# Editing a nanobody against a putative fungal reductase

The starting design is a nanobody modelled against a putative 3-ketoacyl-acyl carrier protein reductase from Leotiomyceta, possibly a single domain of it.

Target: MTDNNIKGRLALITGASGGIGAACARDLAIRGLHLALTYWKNKNALLDVVSKIRALTPETSKLRISIHQVDLSQVDQITRLFDEIRDHHHKHIDILVSNAGYGKRIVNIWYETTRDKIIR

Starting nanobody: EVQLVESGGGLVQPGGSLRLSCAASGFNLEYFTVAWFRQAPGKEREGVSGIAALFGKTYYADSVKGRFTISSDNAKNTVYLQMNSLRPEDTAVYYCARSNSVDRVTDDPEDYEYWGKGTLVTVSS

Backbone model:
Amino acid sequence: MTDNNIKGRLALITGASGGIGAACARDLAIRGLHLALTYWKNKNALLDVVSKIRALTPETSKLRISIHQVDLSQVDQITRLFDEIRDHHHKHIDILVSNAGYGKRIVNIWYETTRDKIIR
Amino acid sequence: EVQLVESGGGLVQPGGSLRLSCAASGFNLEYFTVAWFRQAPGKEREGVSGIAALFGKTYYADSVKGRFTISSDNAKNTVYLQMNSLRPEDTAVYYCARSNSVDRVTDDPEDYEYWGKGTLVTVSS
């Protein structure tokens, strides 16, 4: 099966300003997924990630990128996060990259049940 | 509820100036792209200017470059269009619109989901 089946789908990447989260964001954007990206405190790093993604994707790309400030330790902010994502994208999250650990590599895919993780 | 309310339109002589405002509610303007479109009688709606506030990115149609300036005041959740050196061909209803992207500013109306009701600008001697 080719990765073309994920084109146009929506990925939520938590902790997207970090190295692993940023790399996942770039890879998924190149594969044609819309992105919902979170940060808590390092906004400028996330803005740089988005700028680099746009440099790596075609000018004709209509990929949507949204940015969300969220403290993932707070349940009410997680609820608000999903409301914001629905407002931006009007879609269910197809891929969740849970990368909120400090320097840790943690990757979870809740809506894709393949044994091979899609993140490359 | 997402709303966009335009104001500042009116009658002005050629060479004059107007400042349009787009007051946003129901969302944080900083995290979206907002653009001005206009529609003259008998013509299709066309993009005028847009701003992605979080990235400081702006867009201007060639016909308004150097005469119009778009800006935002995130504290007031409002986008402004300063229109200088107005010409009769600038006569149109001006609409404020929001896209669902944080950074992508386009002149394509299909990329914009929410629209205000418009404000009329008439440039006539």
């Amino acid at each position: 099966m080719t990765d073309n089946n994920i084109k146009g789908r929506l990925a939520l990447i938590t902790g997207a300003s970090g190295g692993i989260g940023a790399a996942c964001a770039r890879d998924l954007a190149i594969r044609g997924l819309h992105l919902a990206l979170t940060y808590w405190k390092n906004k400028n790093a996330l803005l740089d990630v988005v700028s680099k993604i746009r440099a790596l994707t075609p000018e004709t790309s209509k990929l949507r990128i949204s940015i969300h400030q969220v403290d993932l330790s707070q349940v009410d902010q997680i609820t608000r996060l999903f409301d914001e994502i629905r407002d931006h994208h009007h879609k269910h999250i197809d891929i969740l990259v849970s990368n909120a650990g400090y320097g840790k590599r943690i990757v979870n895919i809740w809506y894709e049940t393949t044994r091979d993780k899609i993140i490359r | 509820e997402v709303q966009l309310v335009e104001s500042g339109g009116g009658l002005v002589q050629p060479g004059g100036s107007l400042r349009l405002s787009c007051a946003a509610s129901g969302f944080n303007l900083e995290y979206f792209t907002v653009a001005w479109f206009r529609q003259a009688p008998g013509k299709e709606r066309e993009g005028v200017s847009g701003i992605a506030a979080l990235f400081g990115k702006t867009y201007y149609a060639d016909s308004v470059k150097g005469r119009f300036t778009i800006s935002s005041d995130n504290a007031k959740n409002t986008v402004y269009l300063q229109m200088n050196s107005l010409r009769p061909e600038d006569t149109a209803v001006y609409y404020c619109a929001r896209s669902n992207s944080v950074d992508r500013v386009t002149d394509d109306p299909e990329d914009y989901e929410y629209w205000g009701k418009g404000t009329l600008v008439t440039v006539s001697s």

Numbering runs sequentially along each chain, without an antibody scheme. The structures are models, and every binding verdict is a prediction computed from them, never a measurement.

In the binder's CDR3, V102 pairs its backbone with target strand residue I65, while D103, D108 and D111 form salt bridges with target R54 or K62. CDR2 rests against the helix bearing target L47 and V50, and CDR1 reaches target Y39, K43, I67 and H88. This design is the first lead, and each candidate is built on the current lead. Edits always name binder residues.

## CDR3 along the target strand

Problem: Does V102F push predicted affinity up or down?

Solution: Down, by a lot. Valine pairs with the backbone of target I65 and packs against I65, S66 and I67. With phenylalanine, no reliable pose emerges. The ring is probably too bulky for such a close approach.

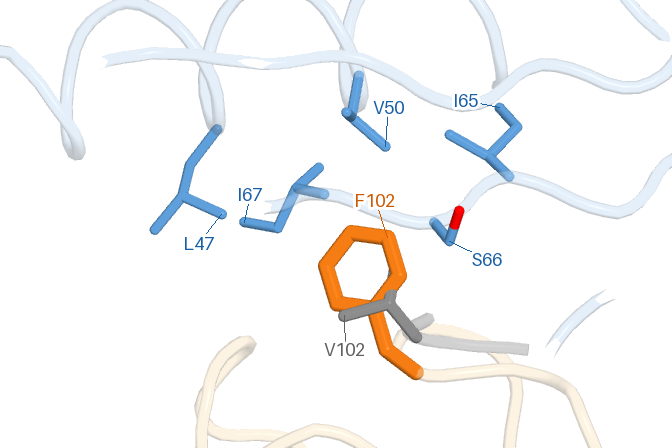
V102F beside target V50, I65 and I67, with the old side chain gray, the new one orange and target residues blue. The close-ups each come from a single predicted structure, whose polar contacts are dashed; the text goes by what most predictions agree on, which may be fewer bonds.

Problem: Say we build in L54A+R104L+E113D. Gain, loss or no real change in predicted binding?

Solution: Gain, and this becomes the current lead. Binder L104 trades arginine's hydrogen bond to the target S61 backbone for packing against target R54, while still touching K62. Removing a positive charge near these basic residues may help, though no edit is isolated. Binder A54 keeps target L47 but loses I67, D113 still bonds to target H90, and S101 gains a hydrogen bond to the target I65 backbone.

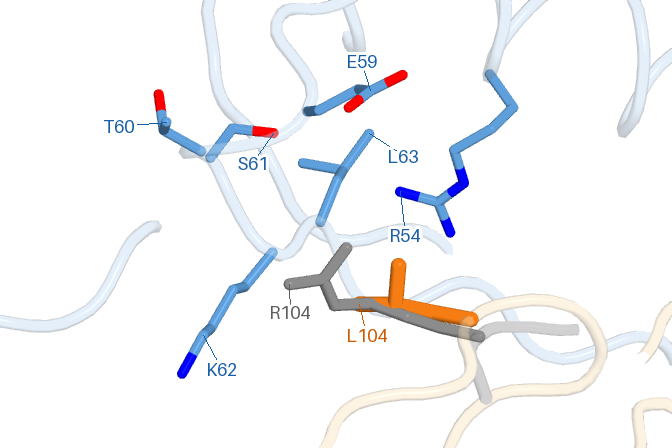
R104L near target R54, S61 and K62.

Problem: Carrying D103E+D108K+D111W, how would the binder fare against the current lead?

Solution: Likely far worse, with no dependable pose. The three aspartates form salt bridges, D103 with target R54 and the others with target K62. Lengthening one, reversing another's charge and making the third aromatic plausibly disrupts that network.

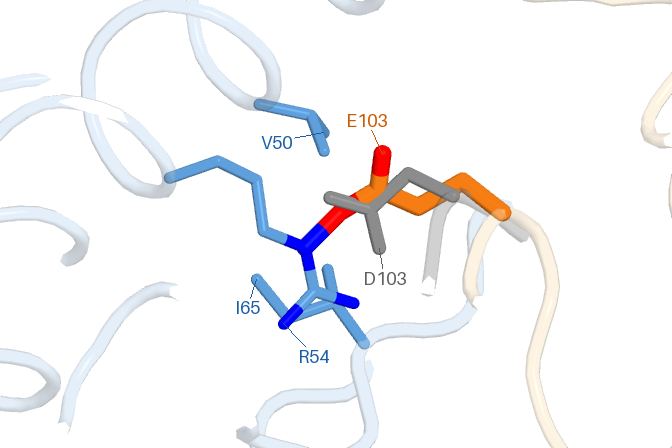
D103E near target V50, R54 and I65.

## CDR1 and the residues facing target R64

Problem: Does N28T+E30D+S101D reduce predicted binding?

Solution: Yes, sharply. Binder position 28 still makes no lasting contact, D30 keeps the salt bridge to target K43, and D101 keeps serine's contacts with target R64 and I65. Binder N100 loses packing on target R64 but gains a backbone hydrogen bond to H88. These small shifts do not explain the drop.

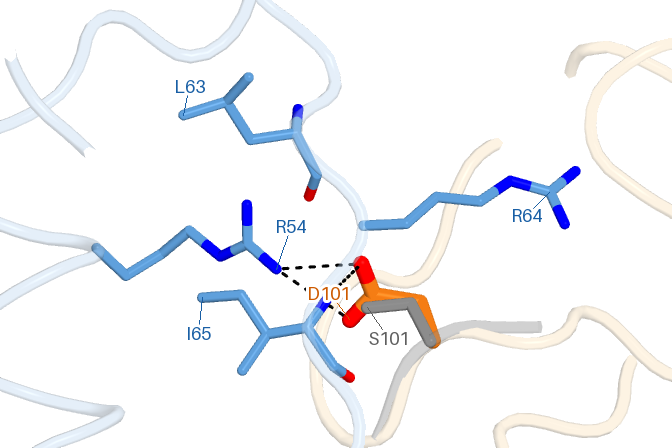
S101D near target R54, R64 and I65.

Problem: Is the S99V variant expected to bind less well than the current lead?

Solution: No, better, and it becomes the current lead. Serine has no steady contact, and valine only grazes target R64. However, binder L104 now packs on that arginine and D111 gains a backbone hydrogen bond to it. Binder N100 adds one to target H88, while R98 loses its salt bridge to target D87. Valine may act indirectly, by shaping the loop.

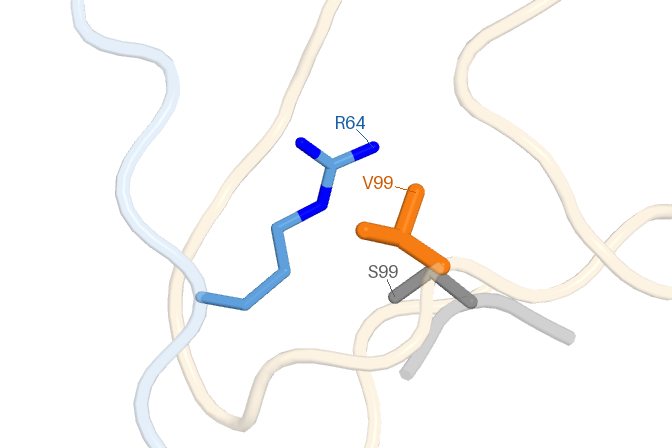
S99V beside target R64.

Problem: Does F32R+S101Q+D113H leave predicted binding unchanged?

Solution: No, it falls steeply, and the model finds no convincing pose. In the current lead, F32 packs on target H88, S101 sits against target R64 and I65, and D113 bonds to target H90. Added positive charge or crowding at 101 could be responsible, but the effects cannot be separated.

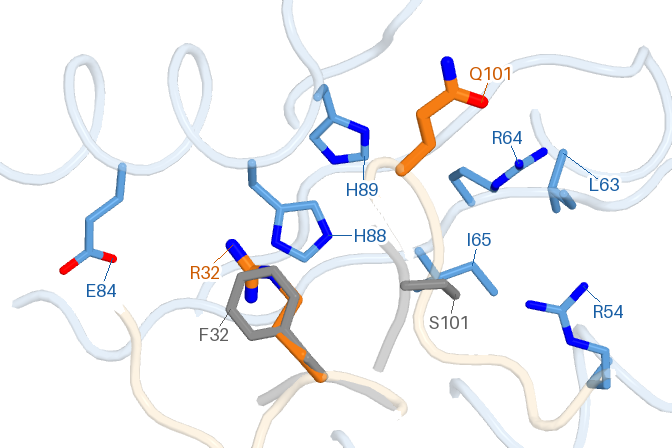
S101Q and F32R, laid onto the current lead's pose, near target R64, I65 and H88.

## The later CDR3 residues and the target's basic patch

Problem: Which way does E110D move predicted affinity?

Solution: Neither way, it seems, so the current lead stays. Both acids lack steady target contact, and the charge is conserved.

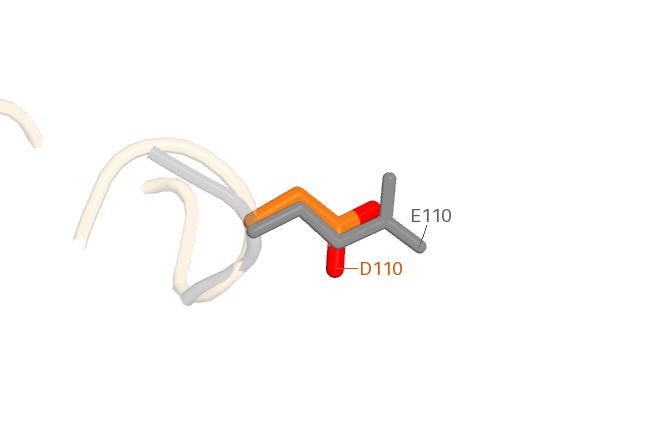
E110D, with no target residue close enough to draw.

Problem: Suppose we introduce K57R+L104R+D113E. Should we expect a gain, a loss or no real change?

Solution: A large predicted loss. Binder R104 regains its bond to the target S61 backbone but gives up leucine's packing on R54 and R64. Binder N100, S101 and D111 also each lose a contact with target R64. Binder R57 merely brushes target S51, and E113 keeps the bond to target H90. Position 104 is the natural suspect, though it does not change alone.

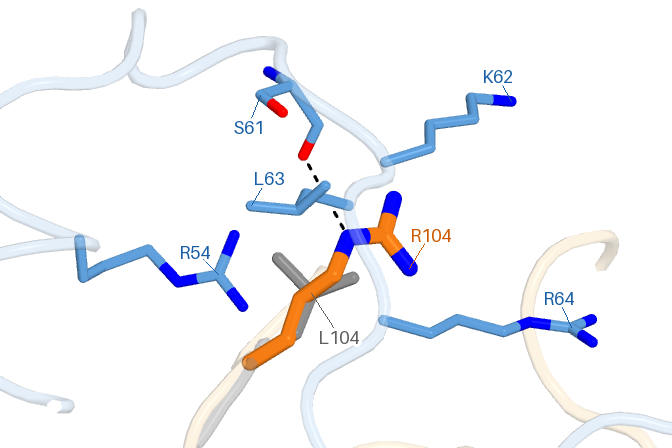
L104R near target R54, S61, K62 and R64.

Problem: How would V102I+D103T+D111H compare with the current lead?

Solution: Likely far worse, and no trustworthy pose forms. The edits enlarge the strand-pairing valine and remove the acids that bridge to target R54, K62 and R64. Any of these could contribute.

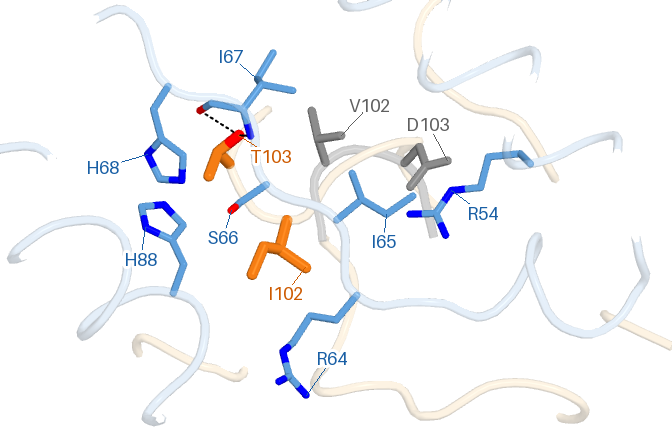
V102I and D103T near target R54, I65 and I67.

Problem: Does L104N weaken binding in the model?

Solution: Yes, greatly. Leucine packs against target R54, K62 and R64, whereas asparagine touches only R54. Hydrogen bonds from binder N100 and D111 to target R64 also vanish. Arginine and lysine have long hydrocarbon stems, which probably suit a nonpolar neighbor better than an amide.

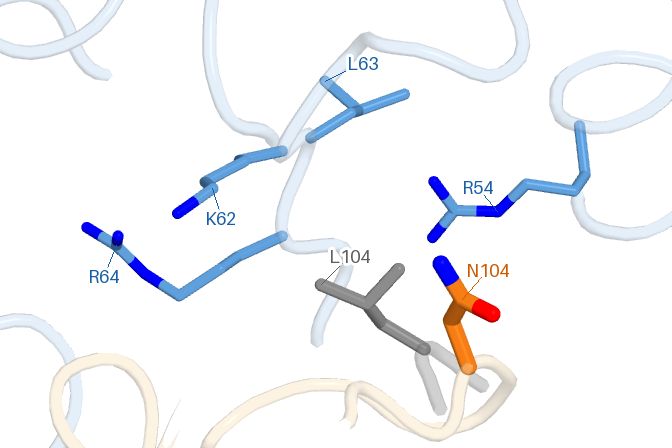
L104N near target R54, K62 and R64.

## The target's helix, strand and histidines

Problem: Would the V102L variant be predicted to bind less well?

Solution: Yes, less well. Leucine keeps the backbone pairing with target I65 and the packing on I67. It also reaches target V50, which binder D103 stops touching. As with phenylalanine, extra bulk seems unwelcome here.

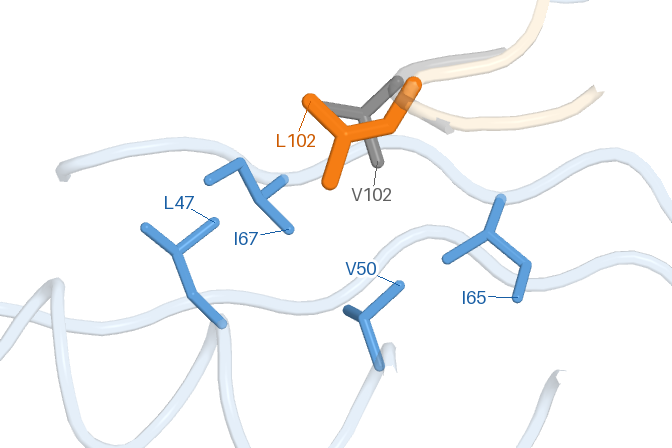
V102L near target V50, I65 and I67.

Problem: Is predicted binding unchanged by L104Y?

Solution: No, it goes down. Tyrosine packs on the same target residues as leucine, R54, K62 and R64, and binder Y31 and V99 even gain packing. The contacts leave the decline unexplained, though the ring may fit less comfortably.

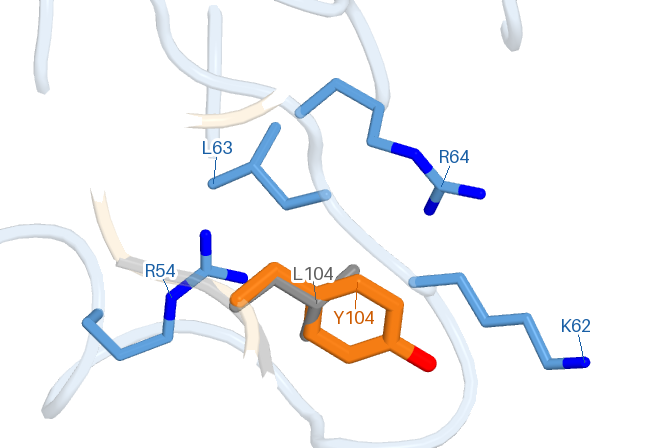
L104Y near target R54, K62 and R64.

Problem: Does Y114F raise or lower predicted affinity?

Solution: Neither, it appears, and the current lead stands. Both rings pack on target H90, suggesting that the hydroxyl adds little.

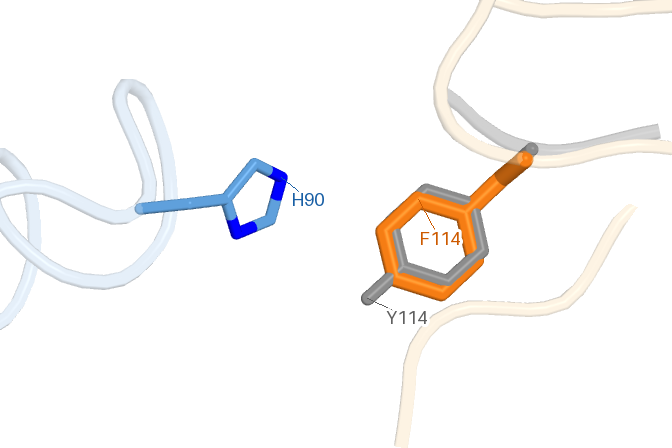
Y114F beside target H90.

Problem: Say we make S101D by itself. Predicted gain, loss or no real change?

Solution: A large loss. Aspartate keeps serine's contacts and adds a salt bridge to target R54 and a backbone hydrogen bond to H88. Yet binder D103 loses packing on target V50, and L104 on target K62. The charge may be costly to bury or may disturb its neighbors. This edit could also account for the drop with N28T+E30D+S101D.

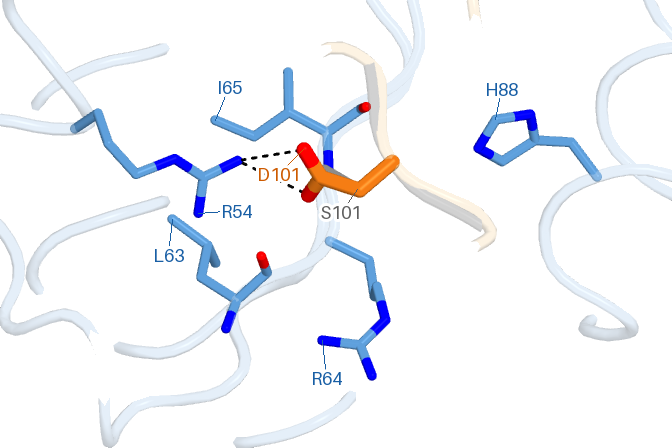
S101D near target R54, R64, I65 and H88.

Problem: With N100L+D103W+Y114L, how would the binder fare against the current lead?

Solution: Likely far worse, with no credible pose. The edits remove side chains that hydrogen-bond to target R64, form a salt bridge with target R54 and lay a ring on target H90. No single one can be blamed.

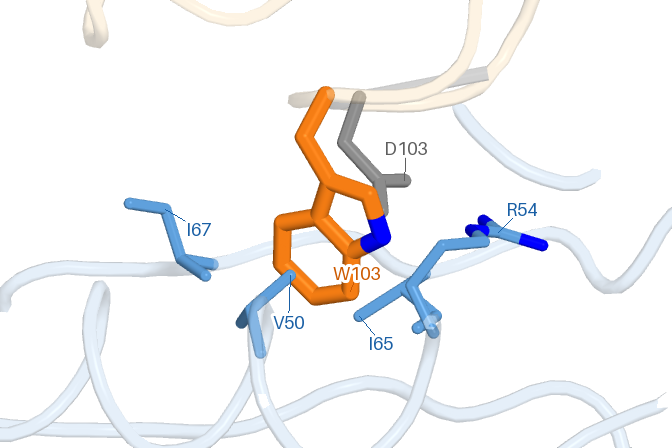
D103W, laid onto the current lead's pose, near target V50, R54 and I65.

## What this target wants from a binder

The best design carries L54A+S99V+R104L+E113D. It is predicted to bind far better than the start, with moderate confidence in its modelled interface.

Final nanobody: EVQLVESGGGLVQPGGSLRLSCAASGFNLEYFTVAWFRQAPGKEREGVSGIAAAFGKTYYADSVKGRFTISSDNAKNTVYLQMNSLRPEDTAVYYCARVNSVDLVTDDPEDYDYWGKGTLVTVSS

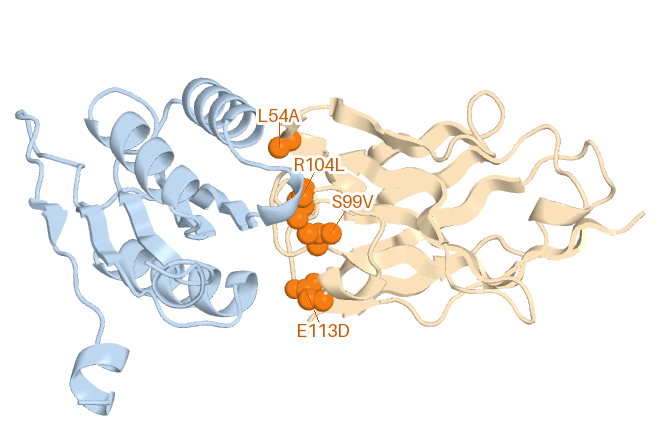
The final complex, with the target pale blue, the binder pale orange and side chains that differ from the start as orange spheres.

The predictions favor a CDR3 that lies closely along target I65, with compact valine at binder position 102 and small, neutral serine at 101. They favor leucine at 104, against target R54, K62 and R64, and valine over serine at 99.

Binder D103, D108 and D111 supply salt bridges to that basic patch, and N100 hydrogen-bonds to it. These appear worth keeping, although they change only in combinations. Around them, binder E30 pairs with target K43, Y31, F32 and F55 provide aromatic packing, and D113 bonds to target H90. Position 114 accepts tyrosine or phenylalanine, and 110 accepts either acid.

The predictions discourage larger residues at 102, polar or aromatic replacements at 104, and aspartate at 101, even though it adds a salt bridge.